# Mutating a minibinder against methylated-DNA--protein-cysteine methyltransferase

The target is methylated-DNA--protein-cysteine methyltransferase.

Target sequence: MTLYLKQFYESPMGLLSIIVSKEGLVELDFYDPKEDAPDPFGALEQFHPYHEKVKEWLDHYFVGAPIAISFPLAPQGTAFQERVWQLLREIPYGETKTYGQLAQDLSCGSAQAVGQAVGRNPLSILVPCHRVMGKNGELTGYASGLDRKRWLLQHEGITWKEK

Starting binder: SKEDEEMDKELEKLFKKLDKMAERPGEMSEDELDKLLEKLFKVSRELKYKKRHKQARRIVEYIQIFRDALLKKEQ

This is the structural model for those sequences.
């Protein structure tokens, strides 16, 4: 049986919930104490060495000195969603792609389907859905809110158009 | 909306089944509990995505019940 274990990380944009299992990082998502959304695994608030490695990765990301991922990733989704998330990981720090470019890279005729998979990303920041832009570099939706997307883009030195 | 009403009906059917199973979770096999938990994780993720937090909390309560039952069988 797989146990899911949860810890929190204080980011410049609010708390991040880190859920891990023996398989790796399962969820990295913003947590708003006022909303108090339940985690989907009913995770136990317990320490795992993977939490420490994720926190180290986040520390380096937020000081502008990103490092390689040194722990397994275990995001859960459909085969299509996992293909989208894997492609997102290929977008380098400080660079962007559009939804149309992602759809082309996936040989997918539906930018809407790609956008839905991007929005379902369970690993915020680490799978960099904030690096996906609208046509001509326009700022478009972000599951955790546009203020957080603006912060991440500015942090990485990326310019954007407001709509 | 009609989509929200249909989802509520499906969830209510699911909750009734879960209530019955939760009365004696130890009577379920390890394989049945594993398969049920995998289904519940998917349902709770969808409810979280749709911001249906009250219903998601109910699913998480069942997750905790069935996880505890599975842990007892593995001891």
């Amino acid at each position: 049986m797989t146990l899911y274990l949860k810890q929190f990380y204080e980011s410049p944009m609010g708390l991040l919930s880190i859920i891990v299992s023996k398989e790796g990082l399962v969820e990295l998502d913003f947590y708003d104490p006022k909303e108090d959304a339940p985690d989907p695994f009913g995770a136990l608030e317990q320490f795992h060495p993977y939490h420490e490695k994720v926190k180290e990765w986040l520390d380096h990301y937020f000081v502008g000195a990103p490092i390689a991922i040194s722990f397994p990733l275990a995001p859960q989704g459909t085969a299509f969603q996992e293909r989208v998330w894997q492609l997102l990981r290929e977008i380098p720090y400080g660079e962007t792609k559009t939804y149309g470019q992602l759809a082309q890279d996936l040989s997918c005729g539906s930018a809407q389907a790609v956008g839905q998979a991007v929005g379902r990303n369970p690993l915020s920041i680490l799978v960099p859905c904030h690096r996906v832009m609208g046509k001509n570099g326009e700022l478009t939706g972000y599951a955790s809110g546009l203020d957080r997307k603006r912060w991440l883009l500015q942090h990485e030195g990326i310019t954007w158009k407001e709509k | 909306s009609k989509e929200d009403e249909e989802m509520d009906k499906e969830l209510e059917k699911l909750f009734k089944k879960l209530d019955k199973m939760a009365e004696r979770p130890g009577e379920m096999s390890e394989d049945e509990l594993d398969k049920l938990l995998e289904k519940l994780f998917k349902v709770s993720r969808e409810l979280k995505y749709k911001k249906r937090h009250k219903q998601a909390r109910r699913i998480v309560e069942y997750i905790q019940i069935f996880r505890d039952a599975l842990l007892k069988k593995e001891q």

All structures and rankings here are computed predictions, untested by experiment.

## 1. Y49E and L71F

The mutant carrying Y49E and L71F ranks far lower than the starting binder, which remains the reference. Originally, binder Y49 rests against target R120, and binder L71 against target M1. The mutant cannot be placed reliably on the target, so its contacts are unknown, and either mutation could be responsible.

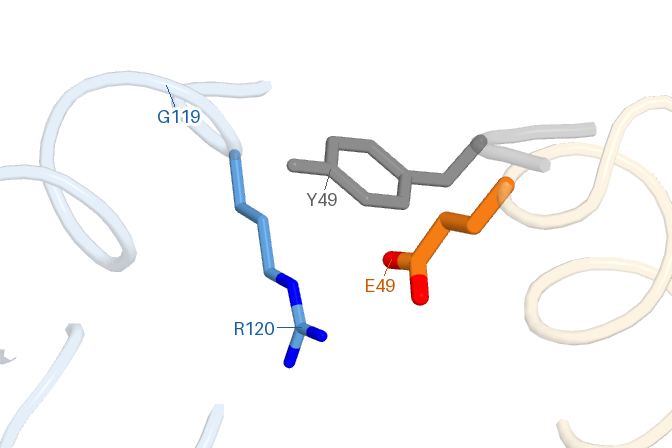
Y49E near target G119 and R120, with the old side chain in gray, the new one in orange and target residues in blue. In every panel, a dashed line is a polar contact in that particular model; some don't hold up in repeat predictions, and the text doesn't count them.

## 2. A56Q and Q64K

With A56Q and Q64K, the design ranks higher and becomes the reference. In helix 3, A56 only grazes target P38, whereas glutamine packs against it and hydrogen-bonds to its backbone. Binder V60 also settles onto that proline. Position 64 goes from no lasting contact to brushing target G42. A better grip on the target loop seems the likely benefit, though neither mutation is tested alone.

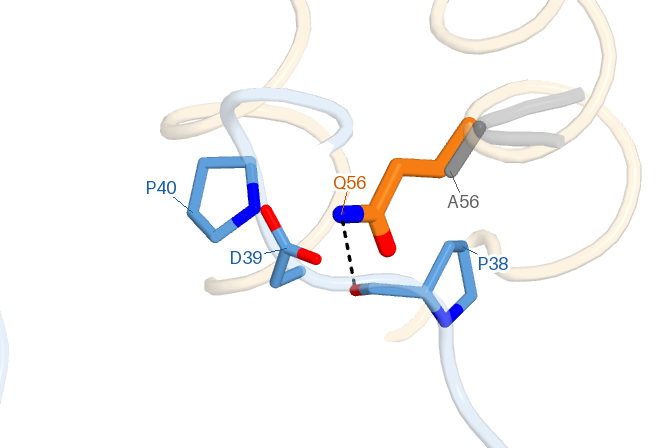
A56Q beside target P38, D39 and P40.

## 3. R45Q and Q56R

R45Q plus Q56R leaves the ranking essentially level, and neither is kept. Binder position 45 gives up its hydrogen bond to target Q76, stays on target P40 and picks up target F41. Arginine at 56 preserves the backbone hydrogen bond to target P38 but loses the packing, while binder V60 reaches target P40. The gains and losses may cancel.

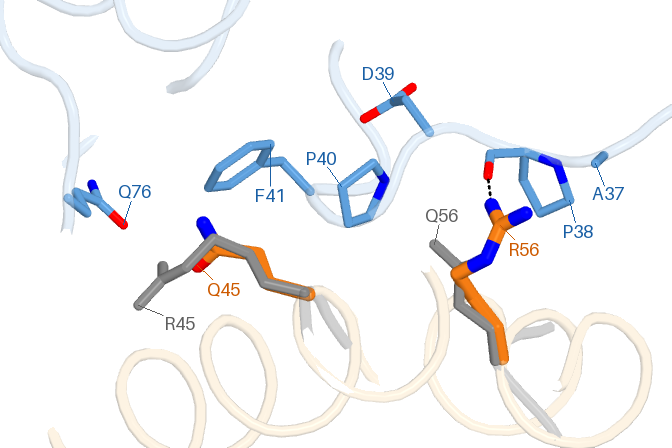
R45Q and Q56R with target A37 through F41 and Q76.

## 4. V60S and R67Y

Combining V60S with R67Y sends the design far below the reference. Binder R67 lies against target M1, L3 and L44 and hydrogen-bonds to the backbone of target G42. Tyrosine loses the last two partners and bonds to the backbone of target T2 and Y4 instead. Serine at 60 still touches target P38, but binder S44 loses its bond to target P40. The new hydrogen bonds apparently fail to compensate for what the pair disturbs.

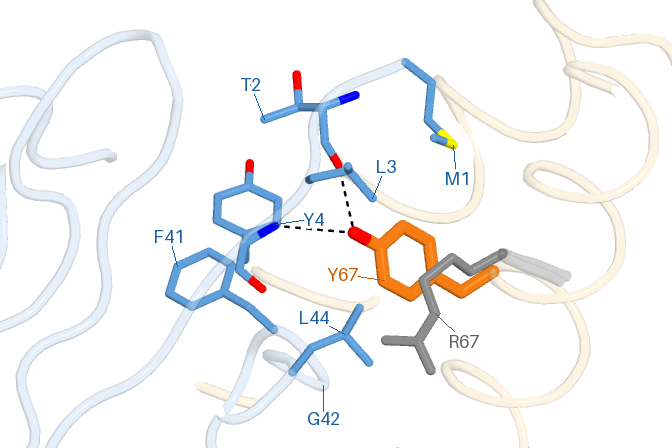
R67Y among target M1 through Y4, G42 and L44.

## 5. R67L and E74W

The R67L and E74W mutant ranks much lower and is dropped. It has no dependable docked structure. In the reference, binder R67 and E74 hydrogen-bond to the target backbone at G42 and M1, respectively. A leucine side chain cannot make such a bond, and tryptophan is far bulkier than glutamate, so both are plausible culprits.

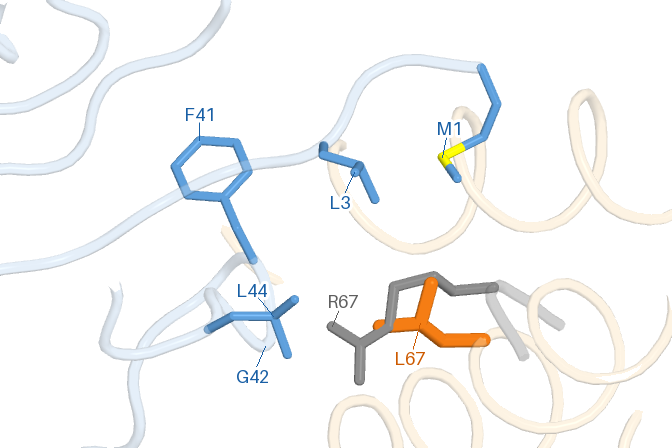
R67L near target M1, L3, F41, G42 and L44.

## 6. F41W, H53K and L70A

Together, F41W, H53K and L70A rank higher, and all three enter the reference. In helix 2, the binder's F41 sits against target Y4 and the target's own F41. Tryptophan keeps both, extends to target T2 and hydrogen-bonds to the backbone of target F41, which its ring NH makes possible.

Binder K53 retains histidine's contact with target A37 and adds a bond to the backbone of target E35. Binder A70 still touches target M1, now joined by binder D34 and L37. The tryptophan is an appealing explanation, but the credit cannot be divided.

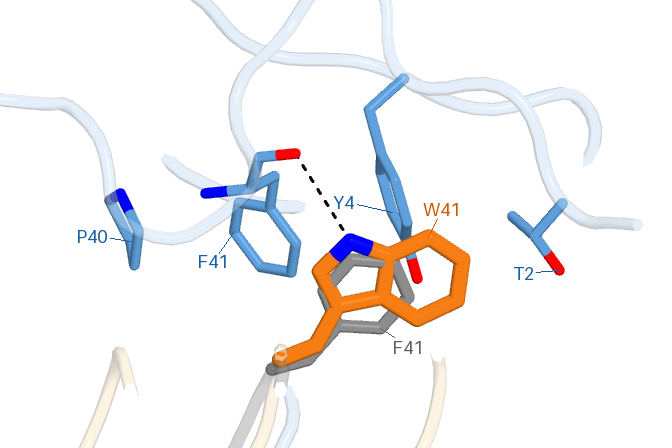
Binder F41W with target T2, Y4, P40 and F41.

## 7. D34P and K48R

D34P with K48R ranks lower, so the reference stands. Binder K48 forms salt bridges with target E27 and D29, while arginine bridges only the first, though it still lies on target P40. Target M1 also loses its contacts with binder positions 34 and 67. Keeping the charge may be insufficient when geometry changes, and proline could also unsettle helix 2.

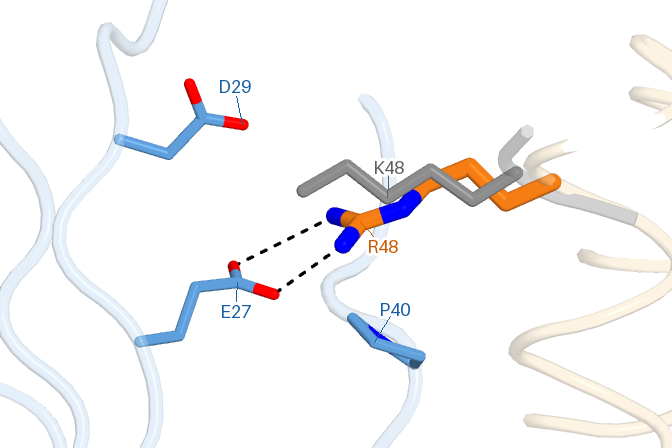
K48R beside target E27, D29 and P40.

## 8. L37E, K64R and R67A

A steep fall in rank follows L37E, K64R and R67A, and none is retained. Alanine at 67 loses target G42 and L44 and hardly reaches target M1. Binder R64 sits near the like charge of target K6, where lysine had skimmed target G42. Binder E37 still meets target M1, but puts a charge against a greasy side chain. Binder D34 also loses target M1, and binder R45 its bond to target Q76. Any of these could contribute.

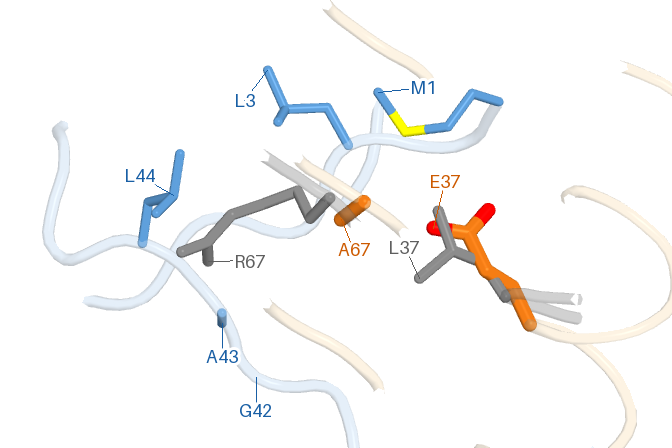
R67A and L37E with target M1, L3, G42, A43 and L44.

## 9. W41Y, S44F and V60K

The triple mutant W41Y, S44F and V60K lands far below the reference and is discarded. No trustworthy complex emerges. The replaced residues cover much of one surface: binder W41 on target T2, Y4 and F41, binder S44 on target P40, and binder V60 on target P38. A smaller ring, added bulk or a charge against proline might each spoil that fit.

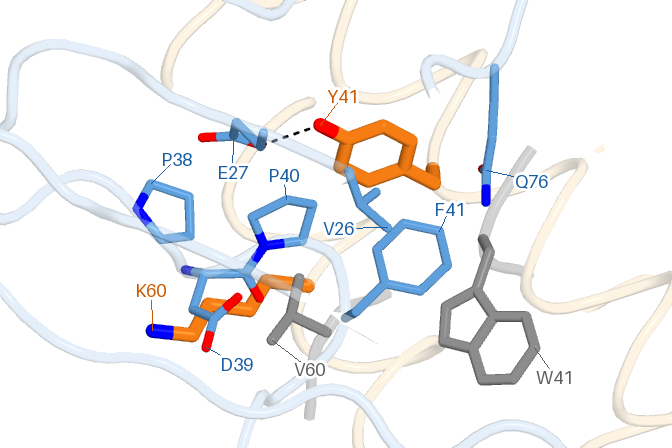
W41Y and V60K with target V26, E27, P38 through F41 and Q76.

## 10. Y49D and E74Q

Introducing Y49D and E74Q lowers the rank, leaving the reference unchanged. Aspartate keeps tyrosine's contact with target R120 and adds a salt bridge, but binder E46 loses its own bridge to that arginine. Position 74 only brushes target M1 before and after. The mutant seems to trade one salt bridge for another while giving up an aromatic surface.

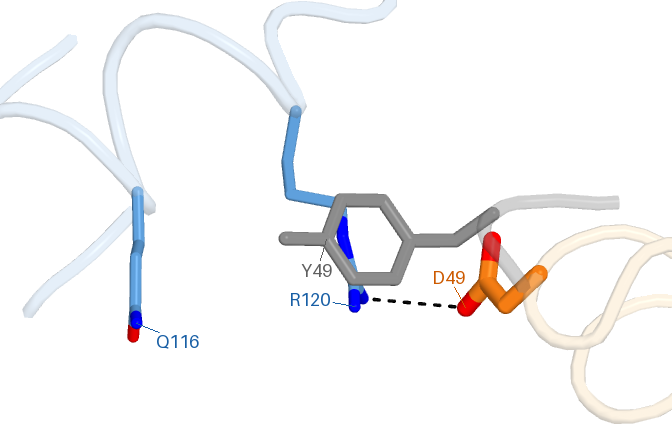
Y49D near target Q116 and R120.

## 11. I63M and R67Y

Pairing I63M with R67Y ranks far lower, and both are set aside. Methionine turns isoleucine's glancing contacts with target P40 and F41 into packing. Tyrosine lies against target M1 and F41, without arginine's hold on target G42 and L44. The binder also shifts: its W41 leaves target T2 and Y4 for V26, E27 and P40, and its L37 comes off target M1. Every mutant lacking R67 has fared badly, which suggests an anchoring role, although each carries other mutations.

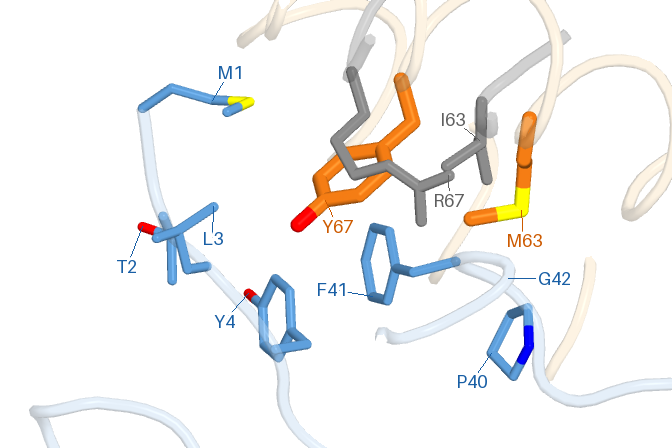
R67Y and I63M with target M1 through Y4 and P40 through G42.

## 12. Y49R and Q56Y

Y49R and Q56Y put the design much lower than the reference and go no further. Its placement on the target is too uncertain to read contacts from. Arginine would bring positive charge to where binder Y49 meets target R120, and tyrosine may not fit where binder Q56 bonds to the backbone of target P38.

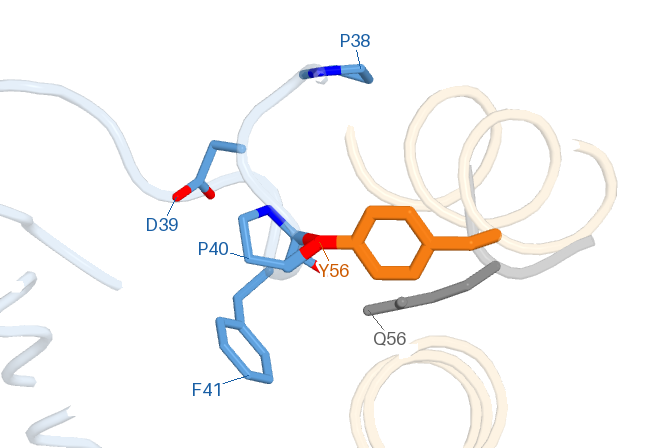
Q56Y beside target P38 through F41.

## 13. L37V and K48N

The mutant with L37V and K48N ranks lower and is not adopted. Valine maintains leucine's contact with target M1. Asparagine stays against target P40, but it is short and neutral, and the salt bridges to target E27 and D29 vanish. Their loss is the likelier cause.

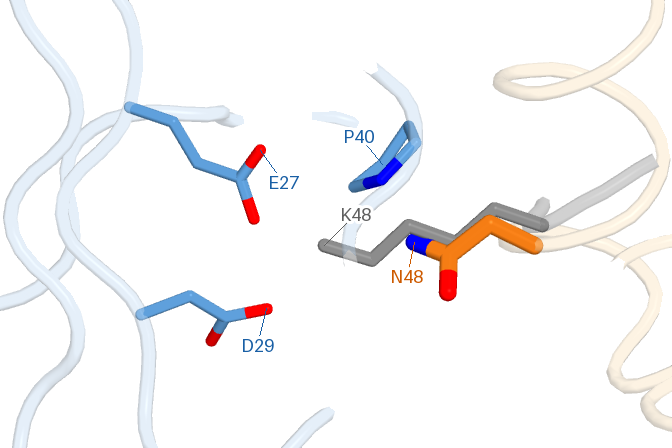
K48N with target E27, D29 and P40.

## 14. S44M and Q56F

With S44M and Q56F, the rank drops sharply and the reference holds. The prediction settles on no reliable arrangement. Binder S44 and Q56 normally sit close against target P40 and P38, each making a backbone hydrogen bond. Larger hydrophobic side chains may crowd this loop.

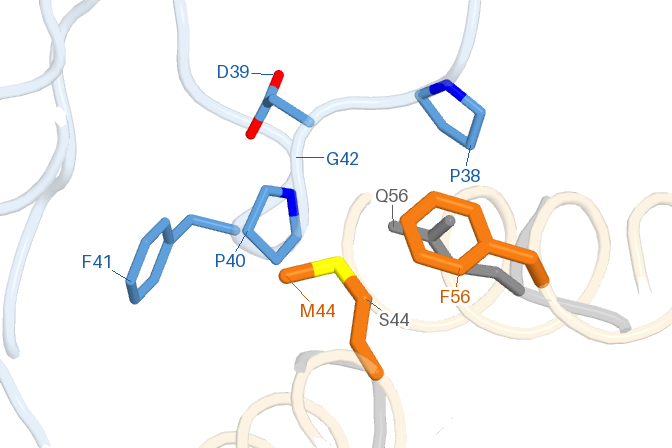
Q56F and S44M, laid onto the reference's pose, with target P38 through G42.

## 15. K48N and R57K

K48N, this time with R57K, ranks lower, so neither carries forward. Both new side chains lack stable target contacts. Position 48 loses target E27, D29 and P40, while position 57 loses its packing against target P38 and its bond to the backbone of target D36. This again points to K48, though lysine's shorter reach at 57 may matter too.

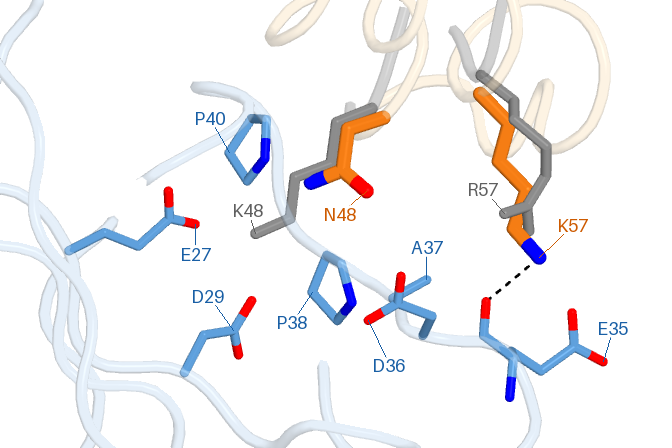
R57K and K48N with target E27, D29, E35 through P38 and P40.

## 16. E46K and Y49R

The combination of E46K and Y49R falls below the reference and is rejected. Binder K46 makes no lasting contact where glutamate had bridged to target R120. Binder R49 still lies against that arginine, now pairing like charges. Elsewhere, binder K48, R57 and R67 lose contacts with target D29, D36 and M1, respectively. Repulsion may be loosening the wider interface.

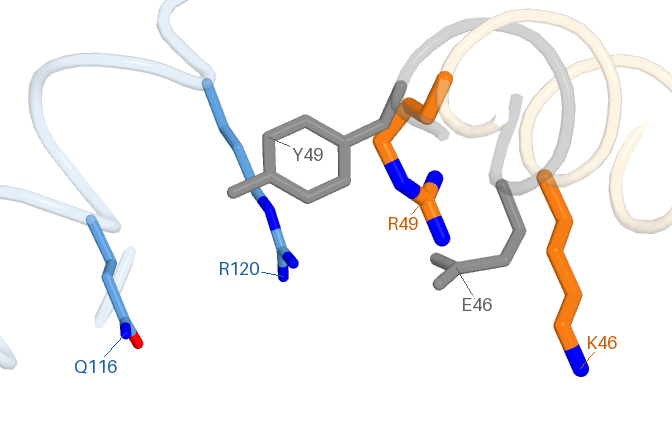
Y49R and E46K near target Q116 and R120.

## 17. S44A and R45T

S44A and R45T move the design higher, making it the reference. Alanine stays against target P40 without serine's backbone hydrogen bond. Threonine gives up arginine's contacts with target Q76 and only skims target P40 and F41. The contacts do not explain the gain, but they show that the design can do without both hydrogen bonds.

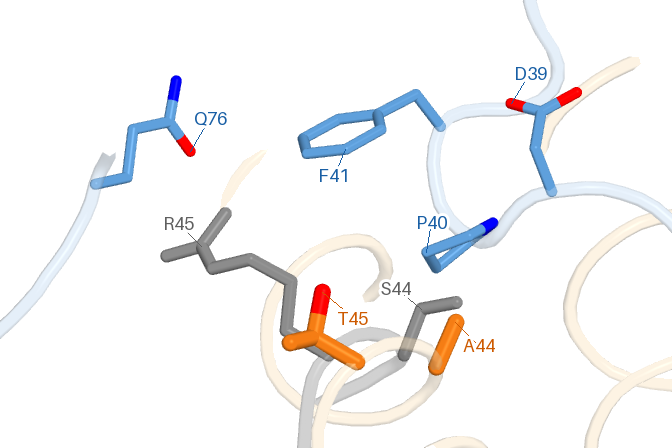
R45T and S44A with target D39, P40, F41 and Q76.

## 18. K53R and Q56M

Adding K53R and Q56M yields a lower rank, and the reference is retained. Arginine replaces lysine's bond to the backbone of target E35 with packing and a salt bridge to the same residue. Methionine touches target P38 but loses glutamine's hydrogen bond there, and binder positions 56 and 57 both come off target A37. Backbone bonds may suit this stretch better than the replacements do.

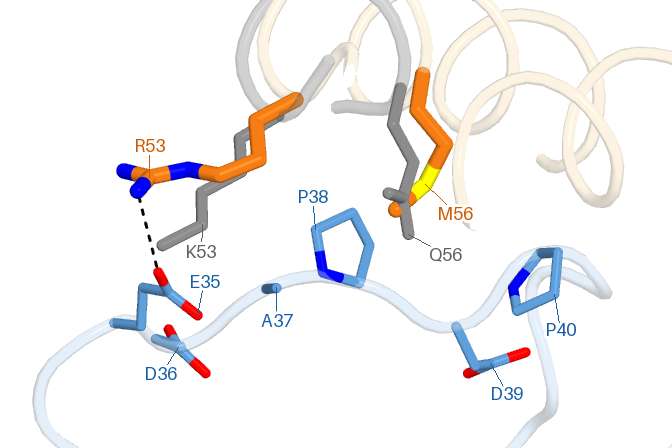
Q56M and K53R along target E35 through P40.

## The best design and what the target favors

Mutant 17 is the best overall. It carries F41W, S44A, R45T, H53K, A56Q, Q64K and L70A, ranks far higher than the starting binder and has a confidently predicted interface.

Final sequence: SKEDEEMDKELEKLFKKLDKMAERPGEMSEDELDKLLEKLWKVATELKYKKRKKQQRRIVEYIKIFRDAALKKEQ

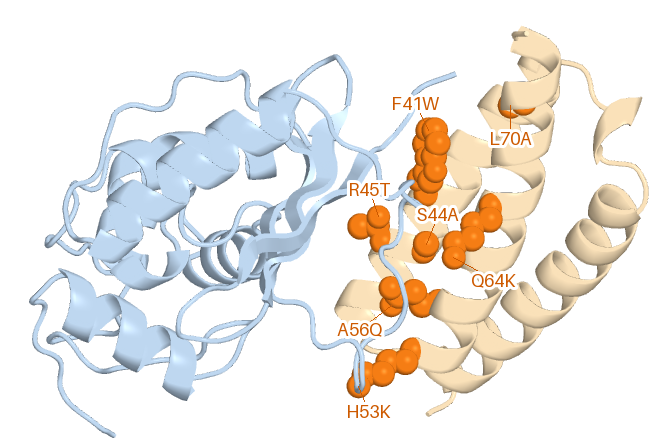
The final complex, with the target in pale blue, the binder in pale orange and side chains that differ from the start as orange spheres.

The predictions favor a binder that follows the target loop from E35 to L44, covering its prolines and hydrogen-bonding to its backbone. On the binder, that means tryptophan at 41, a small residue such as alanine at 44, valine at 60, and the hydrogen-bond donors K53, Q56 and R67, with R57 packed alongside. Binder D34, L37, A70, L71 and E74 gather around target M1. Since the mutations come in groups, each preference is an inference.

Two charged sites complete the modelled interface. Target E27 and D29 favor a lysine at binder position 48 that reaches both, and target R120 favors an acid at binder position 46 with tyrosine at 49.

For predicted binding, avoid replacing binder R67 or K48, putting bulk at 44, placing aromatic or purely hydrophobic bulk at 56, or bringing positive charge near target R120.